# Mutating a nanobody against a cyanobacterial acyl-CoA thioesterase

The target is an acyl-CoA thioesterase from Cyanophyceae: MTHPFQVSLSIQVKTYDTDYAGVVSNLVYLRWLEDLRLALLDAYFPLQGQLAQGYTPVLRRTEIDYRRPVRLFDPVIGRMWLPKISHMKWYISAEFEVEGSLVATAEQVGAFLDLNTWKPIPVPPDFARGFSSLKSE

The starting nanobody, numbered sequentially along its chain: QVQLQESGGGLVQAGGSLRLSCAASGSGLFLTNAGWYRQAPGKLRELVAAIKFNGRTNYADSVKGRFTISRDNAKNTVYLQMNSLKAEDTAVYYCNARAIASLLPGAYWGQGTQVTVSS

This is the structural model for those sequences.
């Protein structure tokens, strides 16, 4: 099943992502989430166009559930999508898998910020229409 | 983790010119609204010039026509060109900017740079 605004990335675990025993640091998942968010924006709502209109998404909260350790050479796949939006907020969900087993999940929430007024704005209409179109499919 | 560093201050004769720079550093960073403030001894800090993300500028009446604020987004740097300097322009000049770093908004001040205008 395809979620709204879904993206997937194959993630290569690097030696500098791990401790001496080859276990991925918890903080590395924040970088992986950023990579997924950039892929999502690039695929569905390019950041360059948003900046040209004077706004950008901003992140308010991240929650990560670490279910199993990930090790050097594990073939990690990350997936991210938007399960919902509200008038003022966007929500994303992410899953990380190794060989079909779920190793971590994450939720993030944020808003859109007007870069001139420095105030939150409602989810842009074009973004909301794209979300609604993909969700009804 | 966003840091602002002013440079370009110094001693200059009345009628002379200086160009102040404010460089921002940080990971995944871009500047949005920015400005220059100044504070002379015993006085309140005052806005000198501001530039919005959209390029719109605003100046204090005392500097209009003499000072120009500008930006170089590729370098994450804001400039203040100061021409026809007067003794009353003597002050510490501070850069202030709002920035987005990795989708996190913030507001920042530099440490200040001294401008001294001699007669």
């Amino acid at each position: 099943m395809t979620h709204p605004f879904q993206v997937s990335l194959s993630i290569q675990v690097k030696t500098y992502d791990t401790d001496y025993a080859g276990v991925v640091s918890n903080l590395v998942y924040l970088r992986w989430l950023e990579d997924l968010r950039l892929a999502l924006l690039d695929a569905y709502f390019p950041l360059q166009g948003q900046l040209a209109q004077g706004y950008t998404p901003v992140l308010r909260r991240t929650e990560i559930d670490y279910r199993r350790p990930v090790r050097l050479f594990d073939p990690v796949i990350g997936r991210m999508w938007l399960p919902k939006i509200s008038h003022m907020k966007w929500y994303i969900s992410a899953e990380f898998e190794v060989e079909g087993s779920l190793v971590a999940t994450a939720e993030q929430v944020g808003a859109f910020l007007d870069l001139n007024t420095w105030k939150p704005i409602p989810v842009p209409p074009d973004f909301a229409r794209g979300f609604s179109s993909l969700k009804s499919e | 983790q966003v840091q602002l560093q002013e440079s370009g201050g110094g001693l200059v004769q009345a009628g002379g010119s200086l160009r102040l720079s404010c460089a921002a550093s940080g990971s995944g960073l871009f500047l949005t609204n920015a400005g220059w403030y100044r504070q002379a001894p015993g006085k309140l800090r005052e806005l000198v010039a501001a530039i919005k993300f959209n390029g719109r500028t605003n100046y204090a009446d005392s500097v209009k026509g003499r000072f120009t604020i500008s930006r170089d987004n590729a370098k994450n740097t804001v400039y203040l060109q100061m021409n026809s300097l007067k003794a009353e322009d003597t002050a510490v000049y501070y850069c202030n900017a709002r920035a987005i770093a990795s989708l996190l908004p913030g507001a920042y001040w530099g440490q200040g740079t001294q401008v001294t205008v001699s007669s």

However plausible they look, the structures and binding effects described here are computed predictions, not measurements.

## Trial 1: S102E and L103K

With S102E and L103K in CDR3, predicted binding is far weaker than for the starting design, our first reference. Binder L103 packs against target R37, P57, V58 and L59, and its backbone hydrogen-bonds to that of L59. The mutant has no reliable pose. Its glutamate could repel target E34 and its lysine target R37, but their effects cannot be separated.

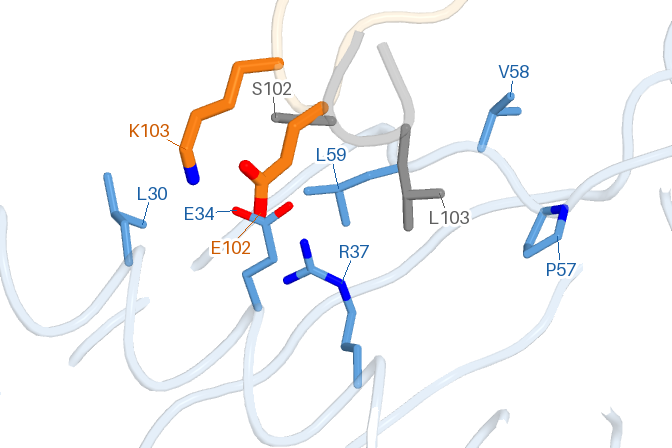
S102E and L103K overlaid on the earlier pose near target E34, R37 and L59, with old side chains gray, new ones orange and target residues blue. These views use one predicted model apiece and draw its polar contacts as dashes; the text counts only contacts that most of the models share.

## Trial 2: F53Y

F53Y in CDR2 leaves predicted affinity about the same. Both rings rest on target G54 and L115, and the backbone hydrogen bond to target N116 persists. Tyrosine adds a hydrogen bond to the backbone of target L51, perhaps only replacing one to water. The reference keeps F53.

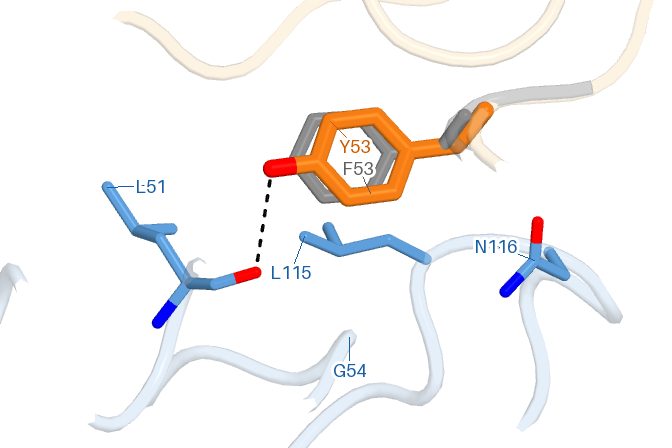
F53Y beside target L51, G54, L115 and N116.

## Trial 3: L103I and L104V

Together, L103I and L104V are predicted to destabilize the complex. Isoleucine retains the contacts of binder L103, but the shorter V104 no longer holds against target L59. That lost packing may be the cost, though neither mutation is tested alone.

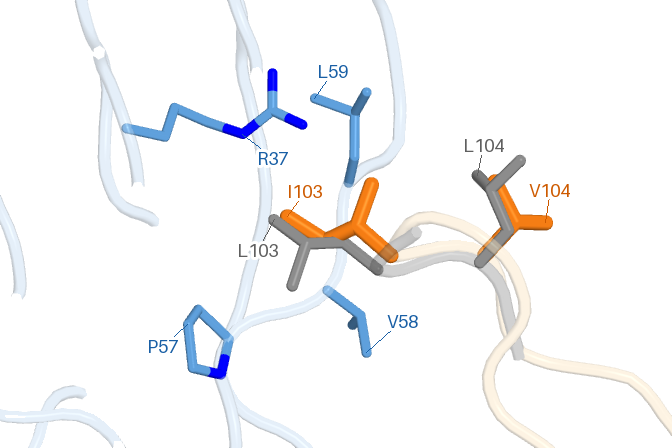
L103I and L104V with target R37, P57, V58 and L59.

## Trial 4: K52I

Predicted affinity is much lower with K52I in CDR2. The lysine hydrogen-bonds to the backbone of target N116, which an isoleucine side chain cannot do. Losing this bond may matter, but the mutant's placement is too uncertain to tell.

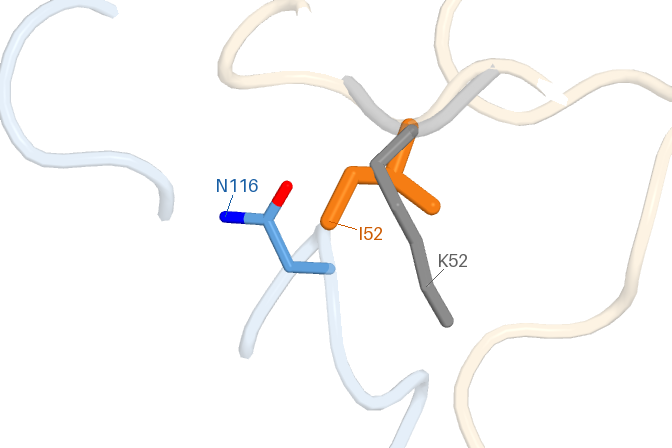
K52I overlaid on the earlier pose beside target N116.

## Trial 5: N54T

N54T, also in CDR2, is far inferior by the computed score. Threonine preserves both the packing on target N116 and the backbone hydrogen bond to it. Nearby, however, binder N33 stops packing on N116 and binder K52 loses its bond to that residue. The branched side chain may disturb how its neighbors sit.

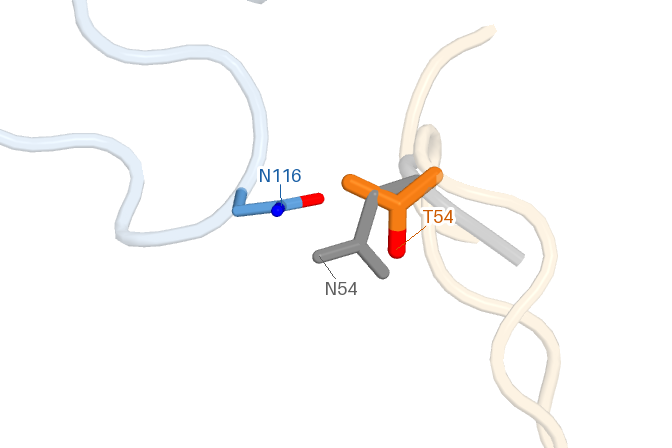
N54T next to target N116.

## Trial 6: G106P

G106P in CDR3 is predicted to destabilize the complex severely. The glycine only grazes target W118, and the mutant cannot be placed with confidence. Contacts explain little here; proline may forbid a backbone shape that the loop needs.

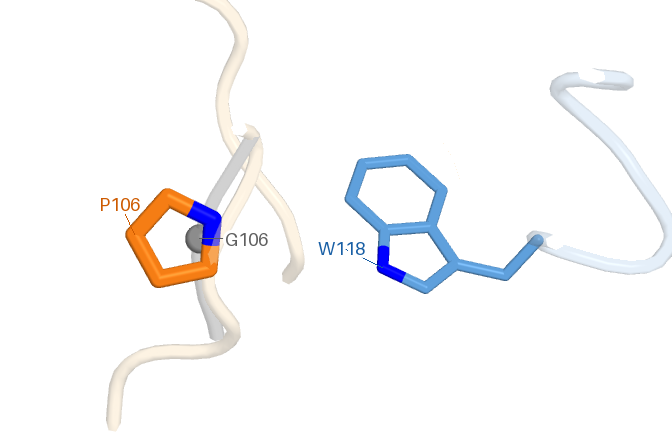
G106P overlaid on the earlier pose near target W118.

## Trial 7: L103D

L103D gives higher predicted affinity and becomes the reference. Aspartate gives up leucine's packing, keeps the backbone bond to target L59 and forms a salt bridge with target R37. The attraction apparently outweighs both the lost packing and the nearby negative charge of target E34.

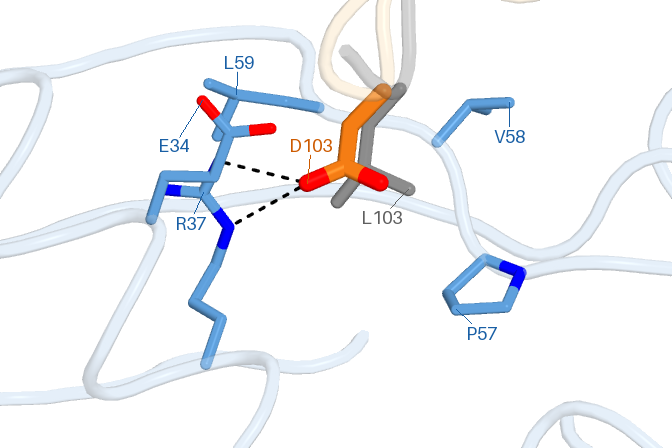
L103D among target E34, R37, P57, V58 and L59.

## Trial 8: G28N

With G28N in CDR1, predicted binding is much weaker. The glycine has no consistent contact with the target, yet replacing it leaves no dependable pose. One possibility is that the loop needs glycine's flexibility or small size.

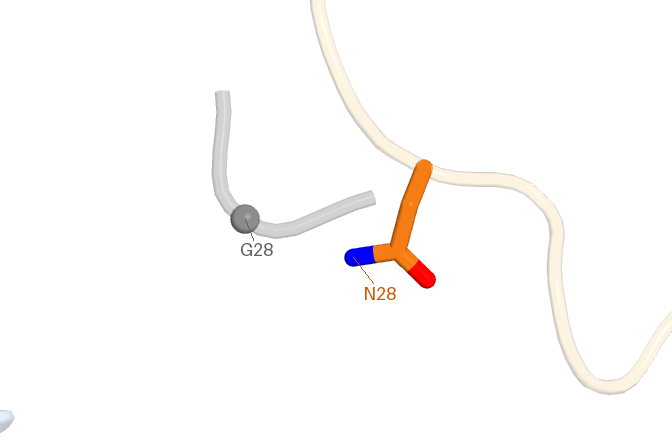
G28N overlaid on the earlier pose, with no target residue close enough to draw.

## Trial 9: R98L

R98L in CDR3 makes no appreciable difference to predicted affinity and is not kept. Leucine lies against target W118 as arginine does, and binder F30 picks up a contact with target T56. A positive charge thus seems unnecessary at binder position 98.

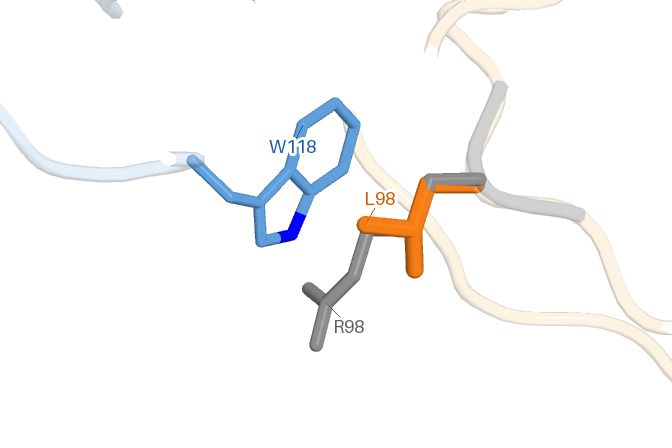
R98L against target W118.

## Trial 10: S102D

S102D is roughly level with the reference by the computed score. Binder S102 hydrogen-bonds to target E34, whereas aspartate packs against it and brings like charges together. This looks unfavorable, and the contacts do not explain why it is tolerated. Serine stays.

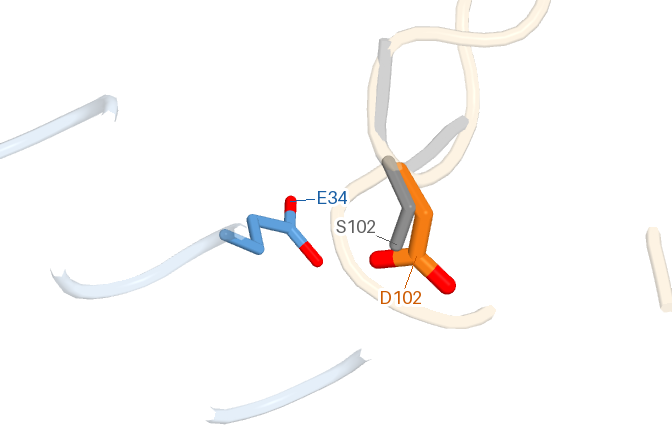
S102D beside target E34.

## Trial 11: T32A

T32A in CDR1 is predicted to stabilize the complex and joins L103D in the reference. Alanine touches target L115 and W118, just as threonine does. The partners are unchanged, but a small nonpolar side chain may fit this hydrophobic patch better than a branched one carrying a hydroxyl.

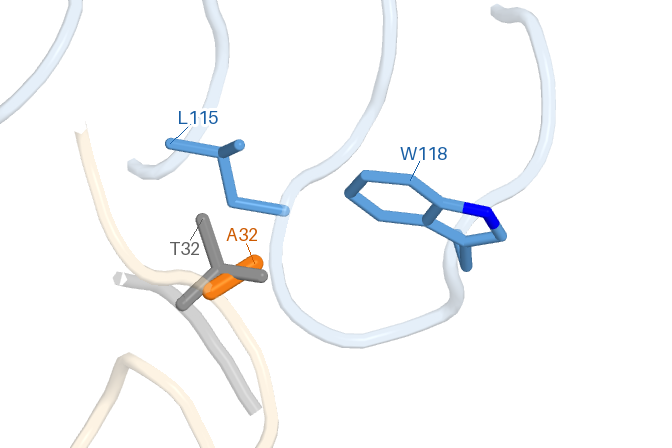
T32A against target L115 and W118.

## Trial 12: G28N

Repeated on the updated reference, G28N again makes predicted affinity far lower. The glycine now brushes target E34, and the mutant once more lacks a trustworthy pose. The same result in both backgrounds suggests that loop shape matters more than this marginal contact.

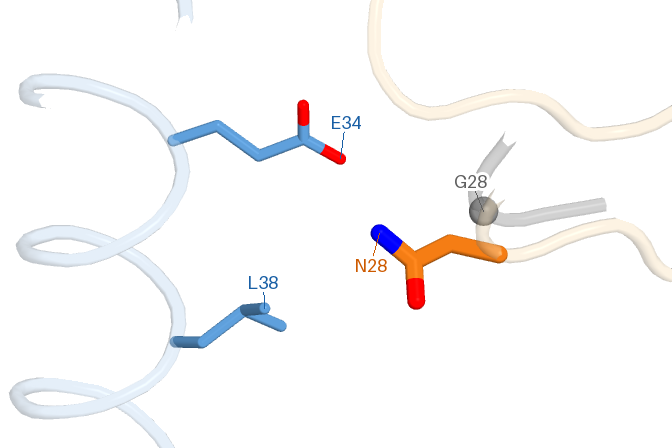
G28N overlaid on the earlier pose near target E34 and L38.

## Trial 13: I100V and D103F

Predicted binding is stronger with I100V and D103F, and both enter the reference. In CDR3, valine keeps isoleucine's contact with target W118 but lets go of target T56 and L115. Phenylalanine trades the salt bridge for packing on target E34, L38, L41 and P57, retaining the backbone bond to target L59. Covering these leucines and removing the repulsion from E34 could both help, but the gain belongs to the pair of mutations.

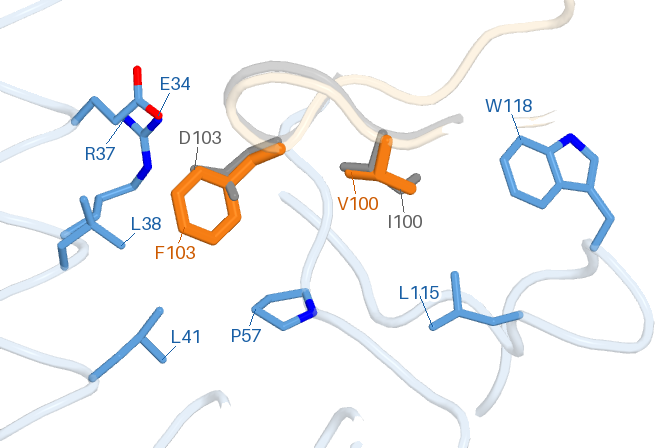
I100V and D103F with target E34, R37, L38, L41, P57, L115 and W118.

## Trial 14: S102N

S102N is inferior to the reference by the computed score. Asparagine packs on target E34 without serine's hydrogen bond, and binder F103 loses its own contact with E34. Since S102D gave up the same bond at no evident cost, the disturbance to the newly added F103 may be the better explanation.

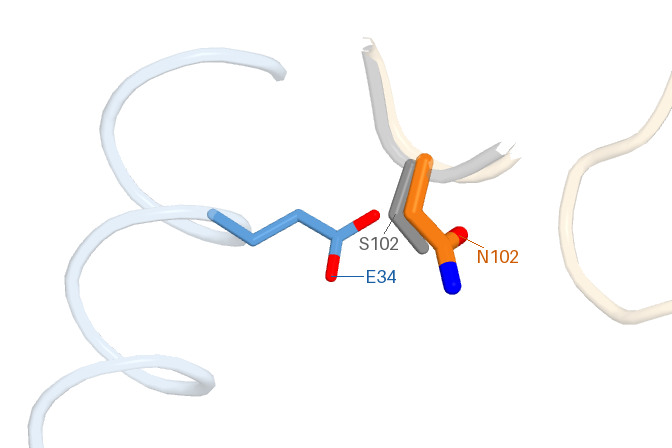
S102N beside target E34.

## Trial 15: F103V and P105I

Combining F103V with P105I is predicted to destabilize the complex greatly. Valine packs only on target L59, losing phenylalanine's other contacts and the backbone bond, while binder L104 also comes off L59. Isoleucine keeps proline's contacts with target V58 and W118. Either a smaller residue at 103 or a less rigid one at 105 could unseat the loop.

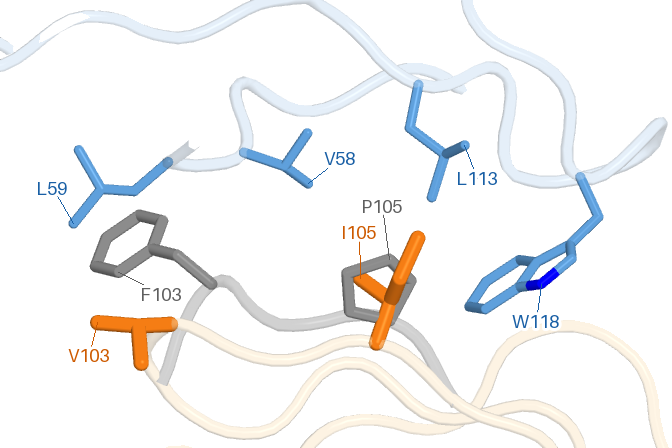
F103V and P105I near target V58, L59, L113 and W118, with the old binder overlaid on the new pose.

## Trial 16: F53Y and F103Y

With F53Y and F103Y, predicted affinity is much lower. Binder Y53 again hydrogen-bonds to target L51, but its backbone bond to target N116 is gone. Binder Y103 keeps its backbone bond while leaving target L38 and gaining packing on target R37, V58 and L59; binder L104 loses touch with L59. F53Y was neutral earlier, which casts suspicion on the hydroxyl at 103, although the background has since changed.

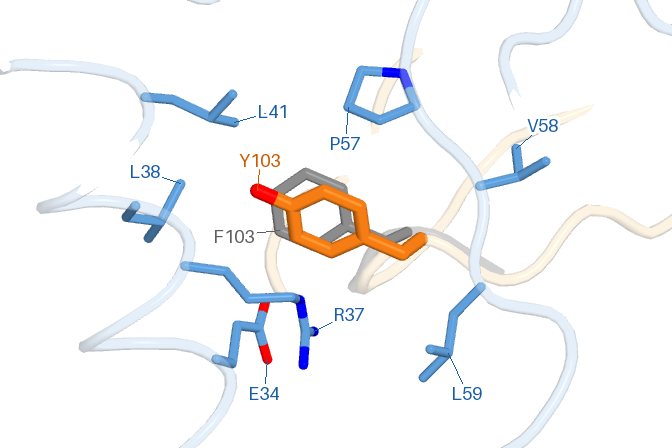
F103Y among target E34, R37, L38, L41, P57, V58 and L59.

## The final design

The best design comes from trial 13 and differs from the start by T32A, I100V and L103F. Its predicted binding is far stronger than the start's, and its interface is modelled with confidence.

Its sequence: QVQLQESGGGLVQAGGSLRLSCAASGSGLFLANAGWYRQAPGKLRELVAAIKFNGRTNYADSVKGRFTISRDNAKNTVYLQMNSLKAEDTAVYYCNARAVASFLPGAYWGQGTQVTVSS

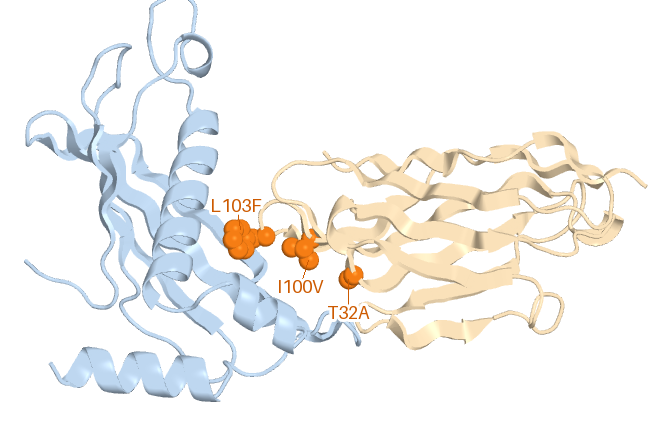
The final complex, with the target pale blue, the binder pale orange and side chains that differ from the start as orange spheres.

## What this target wants from a binder

The predictions favor a binder whose residue 103 hydrogen-bonds through its backbone to target L59. The best design places phenylalanine there, reaching target L38, L41 and P57, while aspartate offers another route through target R37. Alongside it, binder S102 bonds to target E34, L104 rests on target L59, and P105 meets target V58 and W118.

The patch around target L115 and W118 suits nonpolar contact from binder F30, A32, F53 and V100, with alanine preferred over threonine at 32. Binder position 98 accepts arginine or leucine. Target N116 takes hydrogen bonds from binder N33 and the backbones of F53 and N54. Binder K52 also appears worth keeping, although its bond is absent from the final model.

In the binder, the predictions argue against G28N, K52I, N54T, G106P and, beside F103, S102N. Lysine, isoleucine, valine and tyrosine at 103 call for caution, but each fared poorly only alongside another mutation.